# Fitting a minibinder to a DUF4174 protein

How does a small protein hold on to a surface that mixes oily and charged groups? This site, on a DUF4174 domain-containing protein from Methylobacteriaceae, places tryptophan, methionine and proline among acidic and basic side chains. A binder has to cover the former without stranding the latter away from water or a partner.

The target's sequence: MMDSITPAKAEHDPLARYRWTARVLVVLAADPESPDLAEQKRQIESLKDGAAERELVVVQPPAGSAEATALRTWLGLSSEPFQAVLVGKDGGVKLRAAKPIMAPELVATIDAMPMRQDEMRRRTRSP

The starting minibinder, 91 residues long: DEIFESPSGRVRLRDALYMLYEFARNHPEIFAELMEKNPGSKAEAFREFLRKNREELERIAAEHPGVYSALLGMSDVKLLVVLERLPEYMQ

Here is the predicted structure of the unmutated complex.
């Protein structure tokens, strides 16, 4: 029986559709009623337009789904009940936590990235 | 803040990278094909990409009008450096 979560290793990146176009916050919870999941959702909501400004997409597959399992395998995550992972546009993991990542940390991490800093500079320069 | 020189002008590397990034956002499949080329053909593939997409690239870089032409005129070595820097830039 083939491994149902990683049928092909490097060629089947479950986040490939986001490569070069978006940063991804992957949110994995074993329990849909998890307090950590609720807190992570509040932190994401508190960003308001700031997530879109930073081209940040949230991926939260259903608990126990094949997609959730594939993401855990692809990202090399342990079997913690809650995990949050920030993945850059280059496909690299930038943050990984077994607890909710706070909005200020998401913002600070993204705003330190070279392309993001150039975007902010271009907005402050007058024609 | 690196400045690259070519017969067709000087360009800040970050302005070239930004133009390419904006194109990649809109056309990720075209860009992925370029990045997958082996090094022996990658510089010429990059020039062909630049020629085929001139109008859109010049539109993206309209506020920096020398970027496209400076990039197209670069040596193979410099073009490959630009392509190597894109993943680091596009985190």
């Amino acid at each position: 029986m083939m491994d149902s979560i990683t049928p092909a290793k490097a060629e089947h990146d479950p986040l490939a559709r986001y490569r070069w176009t978006a940063r991804v916050l992957v949110v994995l919870a074993a329990d849909p009623e998890s307090p950590d999941l609720a807190e992570q959702k509040r932190q994401i909501e508190s960003l308001k337009d700031g997530a879109a400004e930073r081209e940040l997409v949230v991926v939260q597959p259903p608990a126990g789904s094949a997609e959730a399992t594939a993401l855990r395998t692809w990202l090399g995550l342990s079997s913690e009940p809650f995990q949050a992972v920030l993945v850059g546009k280059d496909g690299g993991v930038k943050l990984r936590a077994a607890k909710p990542i706070m909005a200020p940390e998401l913002v600070a991490t993204i705003d330190a990235m070279p392309m993001r800093q150039d975007e902010m500079r271009r907005r402050t320069r007058s024609p | 803040d690196e400045i690259f020189e070519s017969p067709s002008g000087r360009v800040r590397l970050r302005d070239a990278l930004y133009m390419l990034y904006e194109f990649a956002r809109n056309h990720p499949e075209i860009f992925a094909e370029l990045m997958e080329k082996n090094p022996g053909s990658k510089a010429e593939a990059f020039r062909e990409f630049l020629r085929k997409n001139r109008e859109e690239l010049e539109r993206i870089a309209a506020e920096h009008p020398g970027v496209y032409s400076a990039l197209l005129g670069m040596s193979d070595v410099k073009l490959l450096v630009v392509l190597e820097r894109l993943p680091e830039y596009m985190q």

All structures here, and all verdicts on whether a swap helps, hurts or leaves binding alone, come from computation rather than measurement. Each variant is built on and compared with the template, the best design up to that point.

## The binder's tail and first helix

What happens when R14Y and Q91D are made together? The variant is predicted to bind far worse, with no reliable placement on the target. In the template, the binder's terminal Q91 hydrogen-bonds to target K94, rests against K94 and M113, and makes a backbone hydrogen bond to R23. Aspartate is shorter and charged and may not reproduce that fit, but R14Y could share the blame.

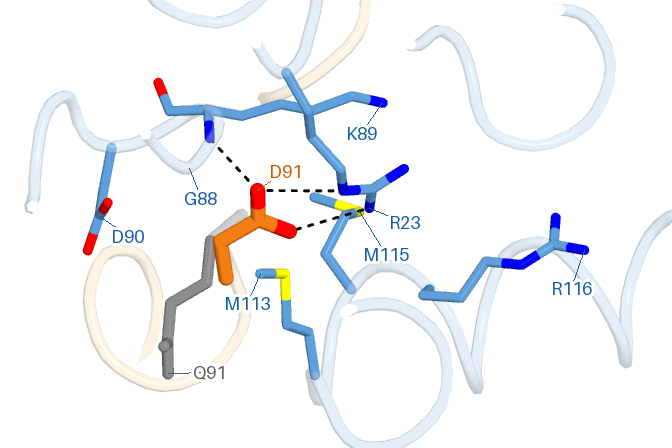
The Q91D swap near target R23, K89 and M113, with the old side chain gray, the new one orange and target residues blue. Each close-up shows one of several predicted models, with close polar atoms joined by dashes; the text follows the consensus of the predictions, so the two can differ.

How does Y89H fare? The modelled interface deteriorates sharply, leaving the binding position uncertain. The binder's Y89, in helix 5, lies against target P114, M115 and D118, hydrogen-bonding to D118 and to the backbone of M115. Histidine's smaller, more polar ring probably covers this patch less well.

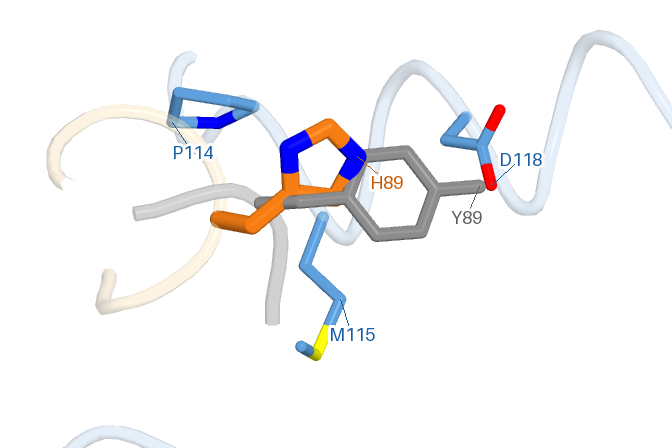
Y89H beside target P114, M115 and D118.

## Around the target's charged residues

What does R25K do in helix 1? The variant scores level with the template, which stays. The binder's R25 forms a salt bridge with target E55 while sitting near the like-charged K89. Lysine gives up some packing but keeps the bridge, suggesting that either positive side chain serves.

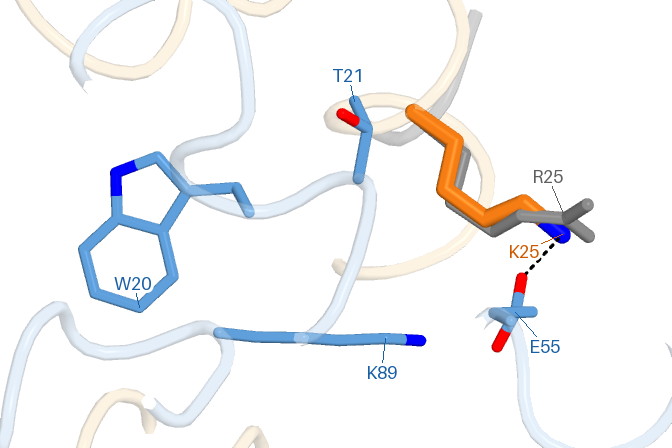
R25K with target E55 and K89.

And R14D, a charge reversal in the same helix? Predicted binding is essentially unchanged, and the swap is not kept. The binder's R14 sits near the positive target R121. Aspartate forms a salt bridge there and a backbone hydrogen bond to R122, but it also approaches the negative D118, so gains and costs may cancel.

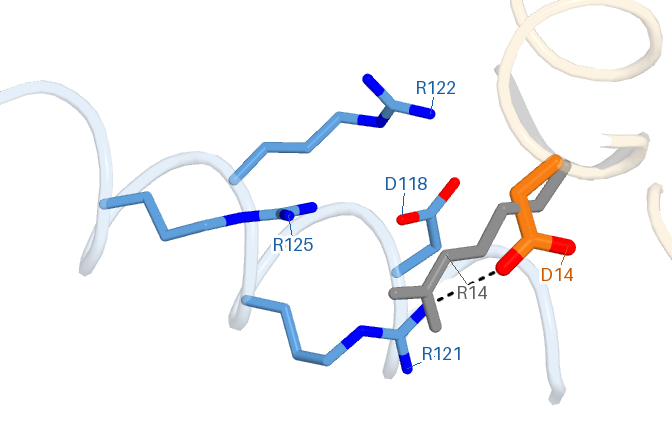
R14D among target D118, R121 and R122.

What comes of pairing Y21F with Y89K? The pair scores far below the template and yields no dependable complex. The binder's Y21 hydrogen-bonds to target E55 and K89, and phenylalanine lacks the hydroxyl for this. Lysine meanwhile removes the ring lying on target P114 and M115. Either loss could be responsible.

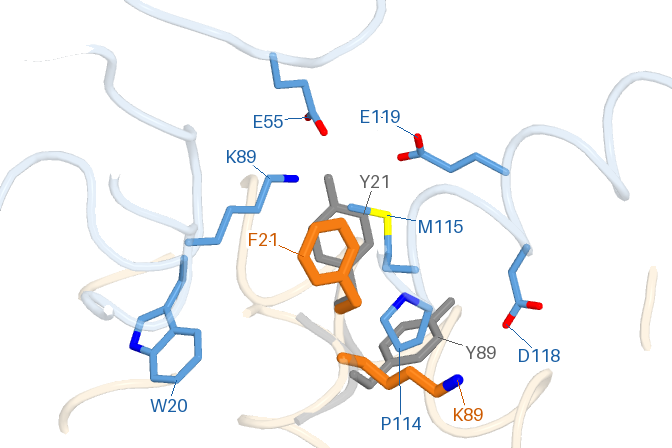
Y21F and Y89K overlaid on the template's pose, near target E55, K89, P114 and M115.

What about Y89R alone? It is predicted to bind much worse, again without a settled position. Arginine could in principle pair with target D118, but a flexible, charged chain seems a poor substitute for tyrosine's ring over P114 and M115.

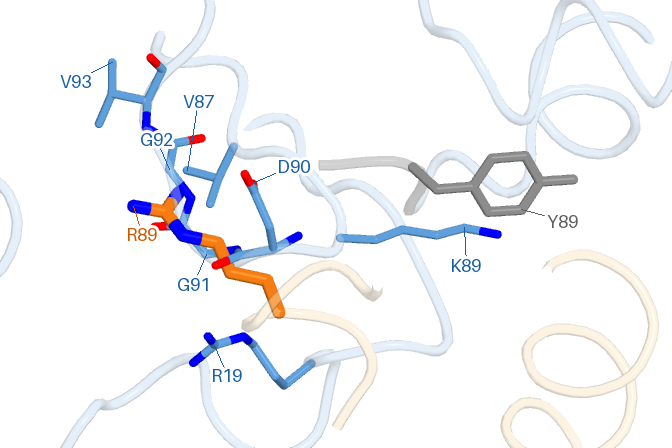
Y89R overlaid on the template's pose, with target R19, K89 and D90.

How does the interface respond to R25I? It deteriorates in the model, less severely, though the placement becomes doubtful. Isoleucine cannot form the salt bridge to target E55. Since lysine is tolerated, the positive charge is probably what counts.

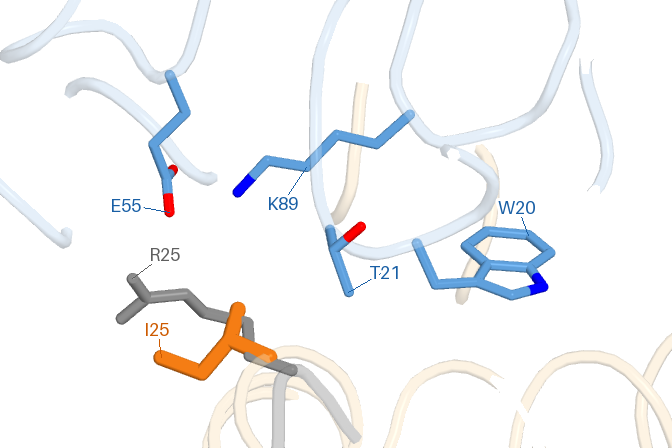
R25I near target E55 and K89.

What is the effect of Y21E? The variant scores far below the template, with no trustworthy docking. Besides its hydrogen bonds, the binder's Y21 leans on target K89 and M115. Glutamate removes that aromatic surface and may bring negative charge too close to target E55.

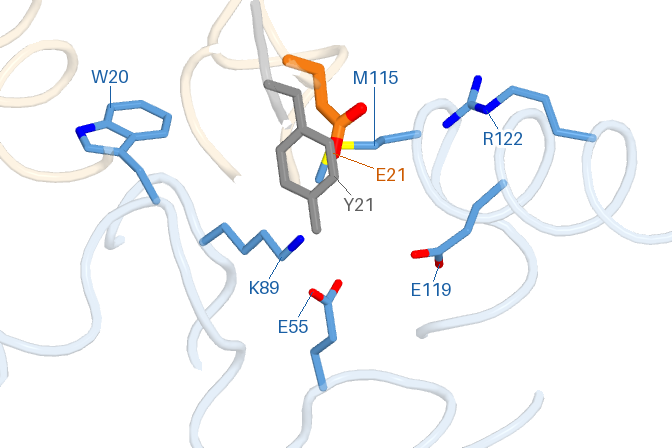
Y21E with target E55, K89 and M115.

## Along the target's helix and beside M113

What does Y18W change? It is predicted to bind better and becomes the template. The binder's Y18, in helix 1, lies against target R122, whereas tryptophan also reaches D118 and E119. The larger ring likely gains by covering the carbon-rich stems of these charged side chains.

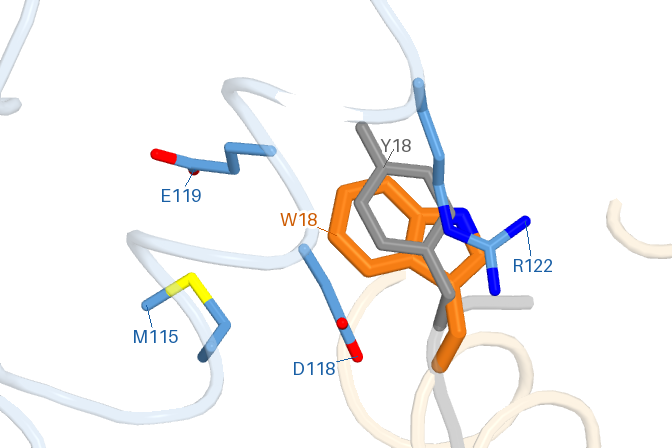
Y18W against target D118, E119 and R122.

How does tryptophan fare at the tail, in Q91W? The modelled interface deteriorates greatly and has no clear arrangement. The swap removes the glutamine that hydrogen-bonds to target K94 and fits against M113. A bulky indole may suit neither the space nor the polar partner.

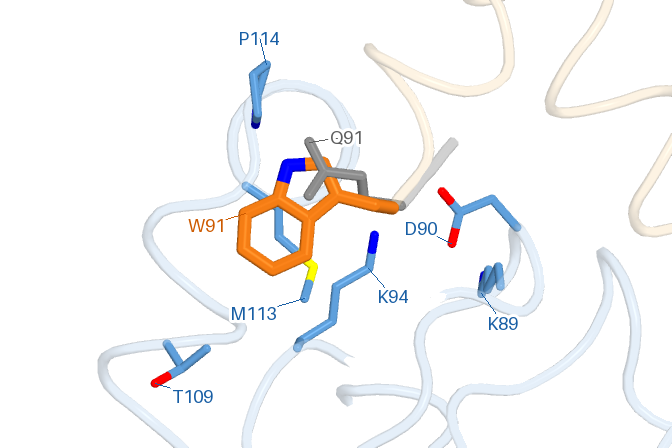
Q91W near target K94 and M113.

What if R14D is combined with Q91M? The combination scores far below the template and cannot be placed reliably. Methionine is close to glutamine in size but lacks its amide for bonding to target K94. R14D was neutral earlier, which casts suspicion on Q91M. However, the binder's R14 forms a salt bridge with target D118 in this template, so its reversal may now cost something too.

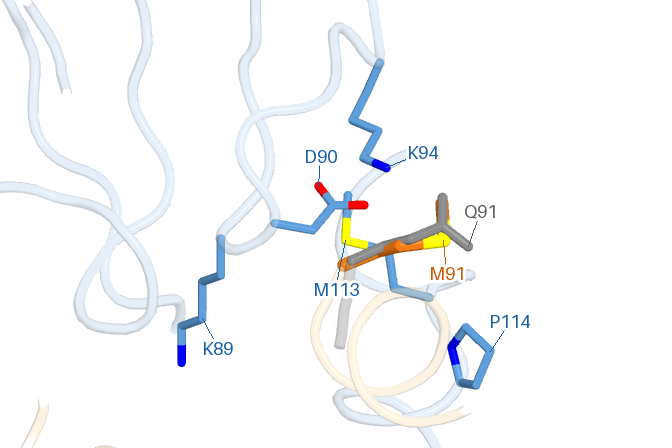
Q91M beside target K94 and M113.

## Between the target's W20 and M115

What follows from M90F, in helix 5? The modelled interface improves greatly, and the swap is carried forward. The binder's M90 touches target W20, while phenylalanine contacts both W20 and M115, plausibly filling the nonpolar space between them. The gain comes even though binder R14 and Y89 lose their polar links to target D118, and Y89 its packing against M115.

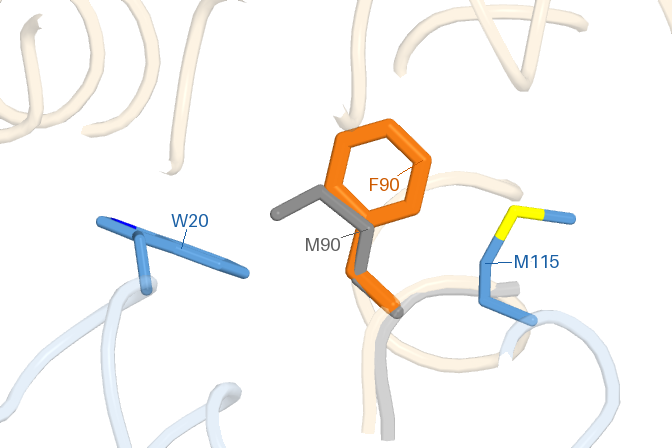
M90F with target W20 and M115.

How do W18E and F90L perform together? They are predicted to bind far worse, and no convincing complex emerges. Glutamate replaces the binder ring lying on target E119 and R122, likely putting like charges close together, while leucine offers less surface to target W20 and M115. Their separate costs are unknown.

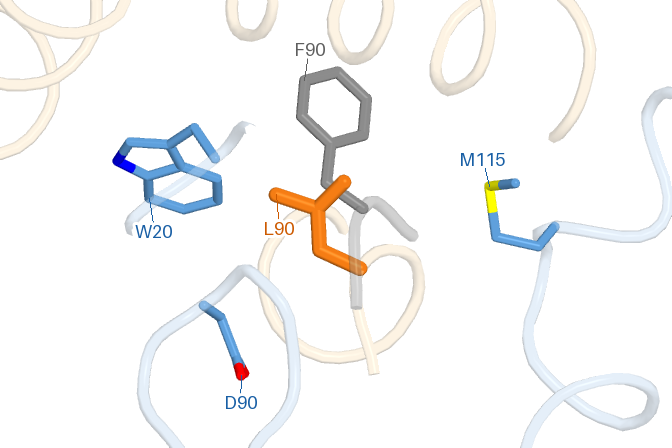
F90L near target W20 and M115.

And R14A with F90W? This variant also scores far below the template, its position unresolved. Binder position 14 has already tolerated a charge reversal, so tryptophan may be too large for phenylalanine's place between target W20 and M115. Neither swap is tested alone, however.

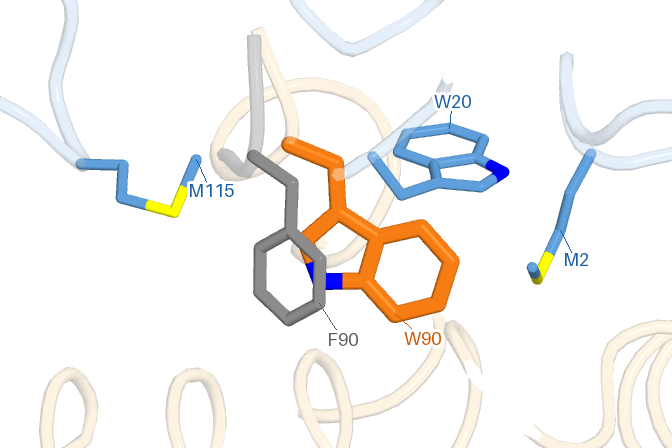
F90W with target M2, W20 and M115.

What does P87A do to helix 5? The modelled interface deteriorates markedly. The binder's P87 rests on target D90, whereas alanine only grazes D90 and W20. Binder Y89 regains side-chain contacts but loses its backbone bond to target M115, and binder Q91 loses its bond to target K94. Proline's rigidity may help position the whole tail.

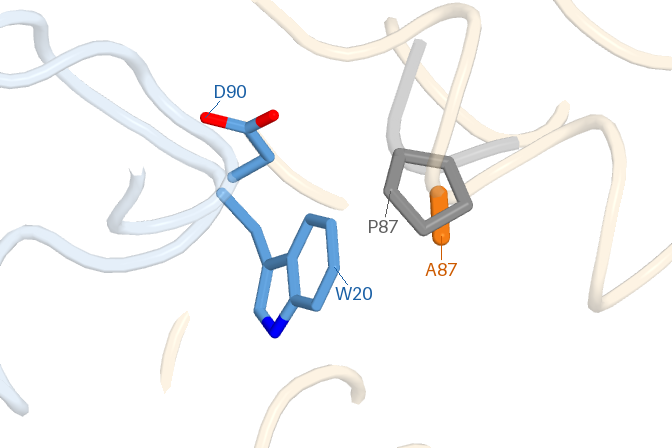
P87A beside target W20 and D90.

## The rim of the site

What results from R10P plus A32Q? The pair is predicted to bind better and becomes the template. The binder's A32, in helix 2, scarcely reaches target W20, while glutamine hydrogen-bonds to it and rests on target A10. Binder P28 also gains contact with W20. Position 10, in a binder strand, makes no lasting target contact before or after. The new contacts point toward A32Q, but an indirect effect of the proline cannot be excluded.

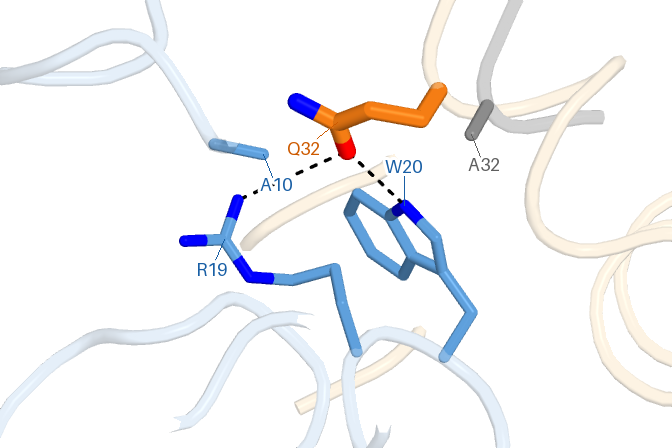
A32Q with target A10, R19 and W20.

What does R14K change? Predicted binding stays about the same, so the template keeps arginine. Lysine no longer sits close to the positive target R121, but it only brushes D118 and R122. This fits a position that contributes little overall.

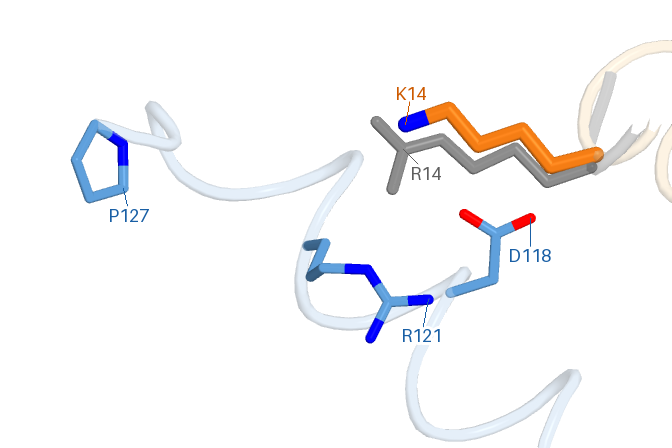
R14K near target D118 and R121.

How do F31Y and F90I fare together? The variant scores far below the template, and the binder shifts on the target. Binder position 31 touches target W20 with either ring, but I90 keeps only W20 and loses M115. Binder L17 also leaves target M115, and Q32 loses its hydrogen bond to W20. Poorer coverage by isoleucine is a plausible cause, though the added hydroxyl may contribute.

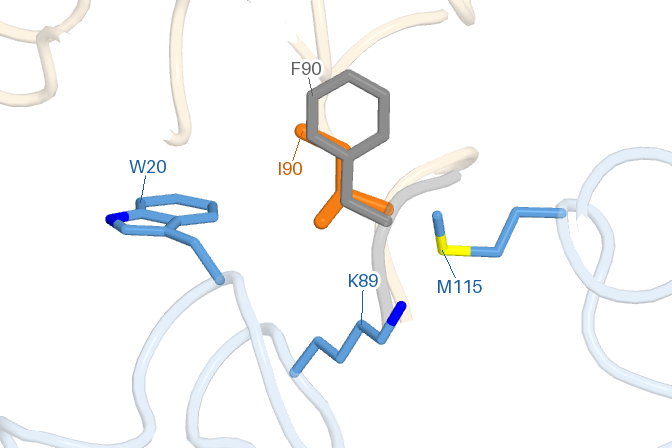
F90I with target W20, K89 and M115.

## What this target asks of a binder

The best design carries R10P, Y18W, A32Q and M90F. It is predicted to bind far better than the start, with a confidently modelled interface.

Its sequence: DEIFESPSGPVRLRDALWMLYEFARNHPEIFQELMEKNPGSKAEAFREFLRKNREELERIAAEHPGVYSALLGMSDVKLLVVLERLPEYFQ

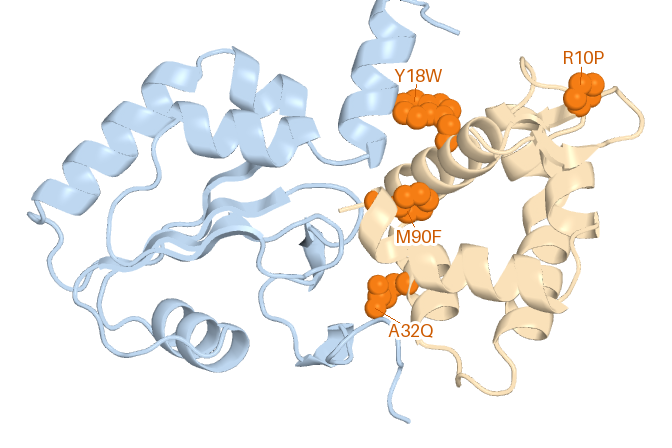
The whole final complex, with the target pale blue, the binder pale orange and side chains that differ from the start as orange spheres.

The predictions favor close coverage of target W20 and M115. Phenylalanine at binder position 90 touches both, with P28, F31, Q32 and P87 gathered around W20. They also favor tryptophan at binder position 18, across target D118, E119 and R122, and tyrosines at 21 and 89, against target M115 and P114 respectively.

Among polar contacts, the models prefer arginine or lysine at binder position 25 for target E55, and glutamine at 91 for target K94. Glutamine at 32 bonds to target W20, though its benefit is seen only alongside R10P. Binder position 14 accepts either charge.

The predictions argue against trading the binder's interface rings for charged side chains, removing the charge at 25, or replacing P87 or Q91. Leucine, isoleucine and tryptophan at 90 also look unpromising, although each is seen only with a second swap.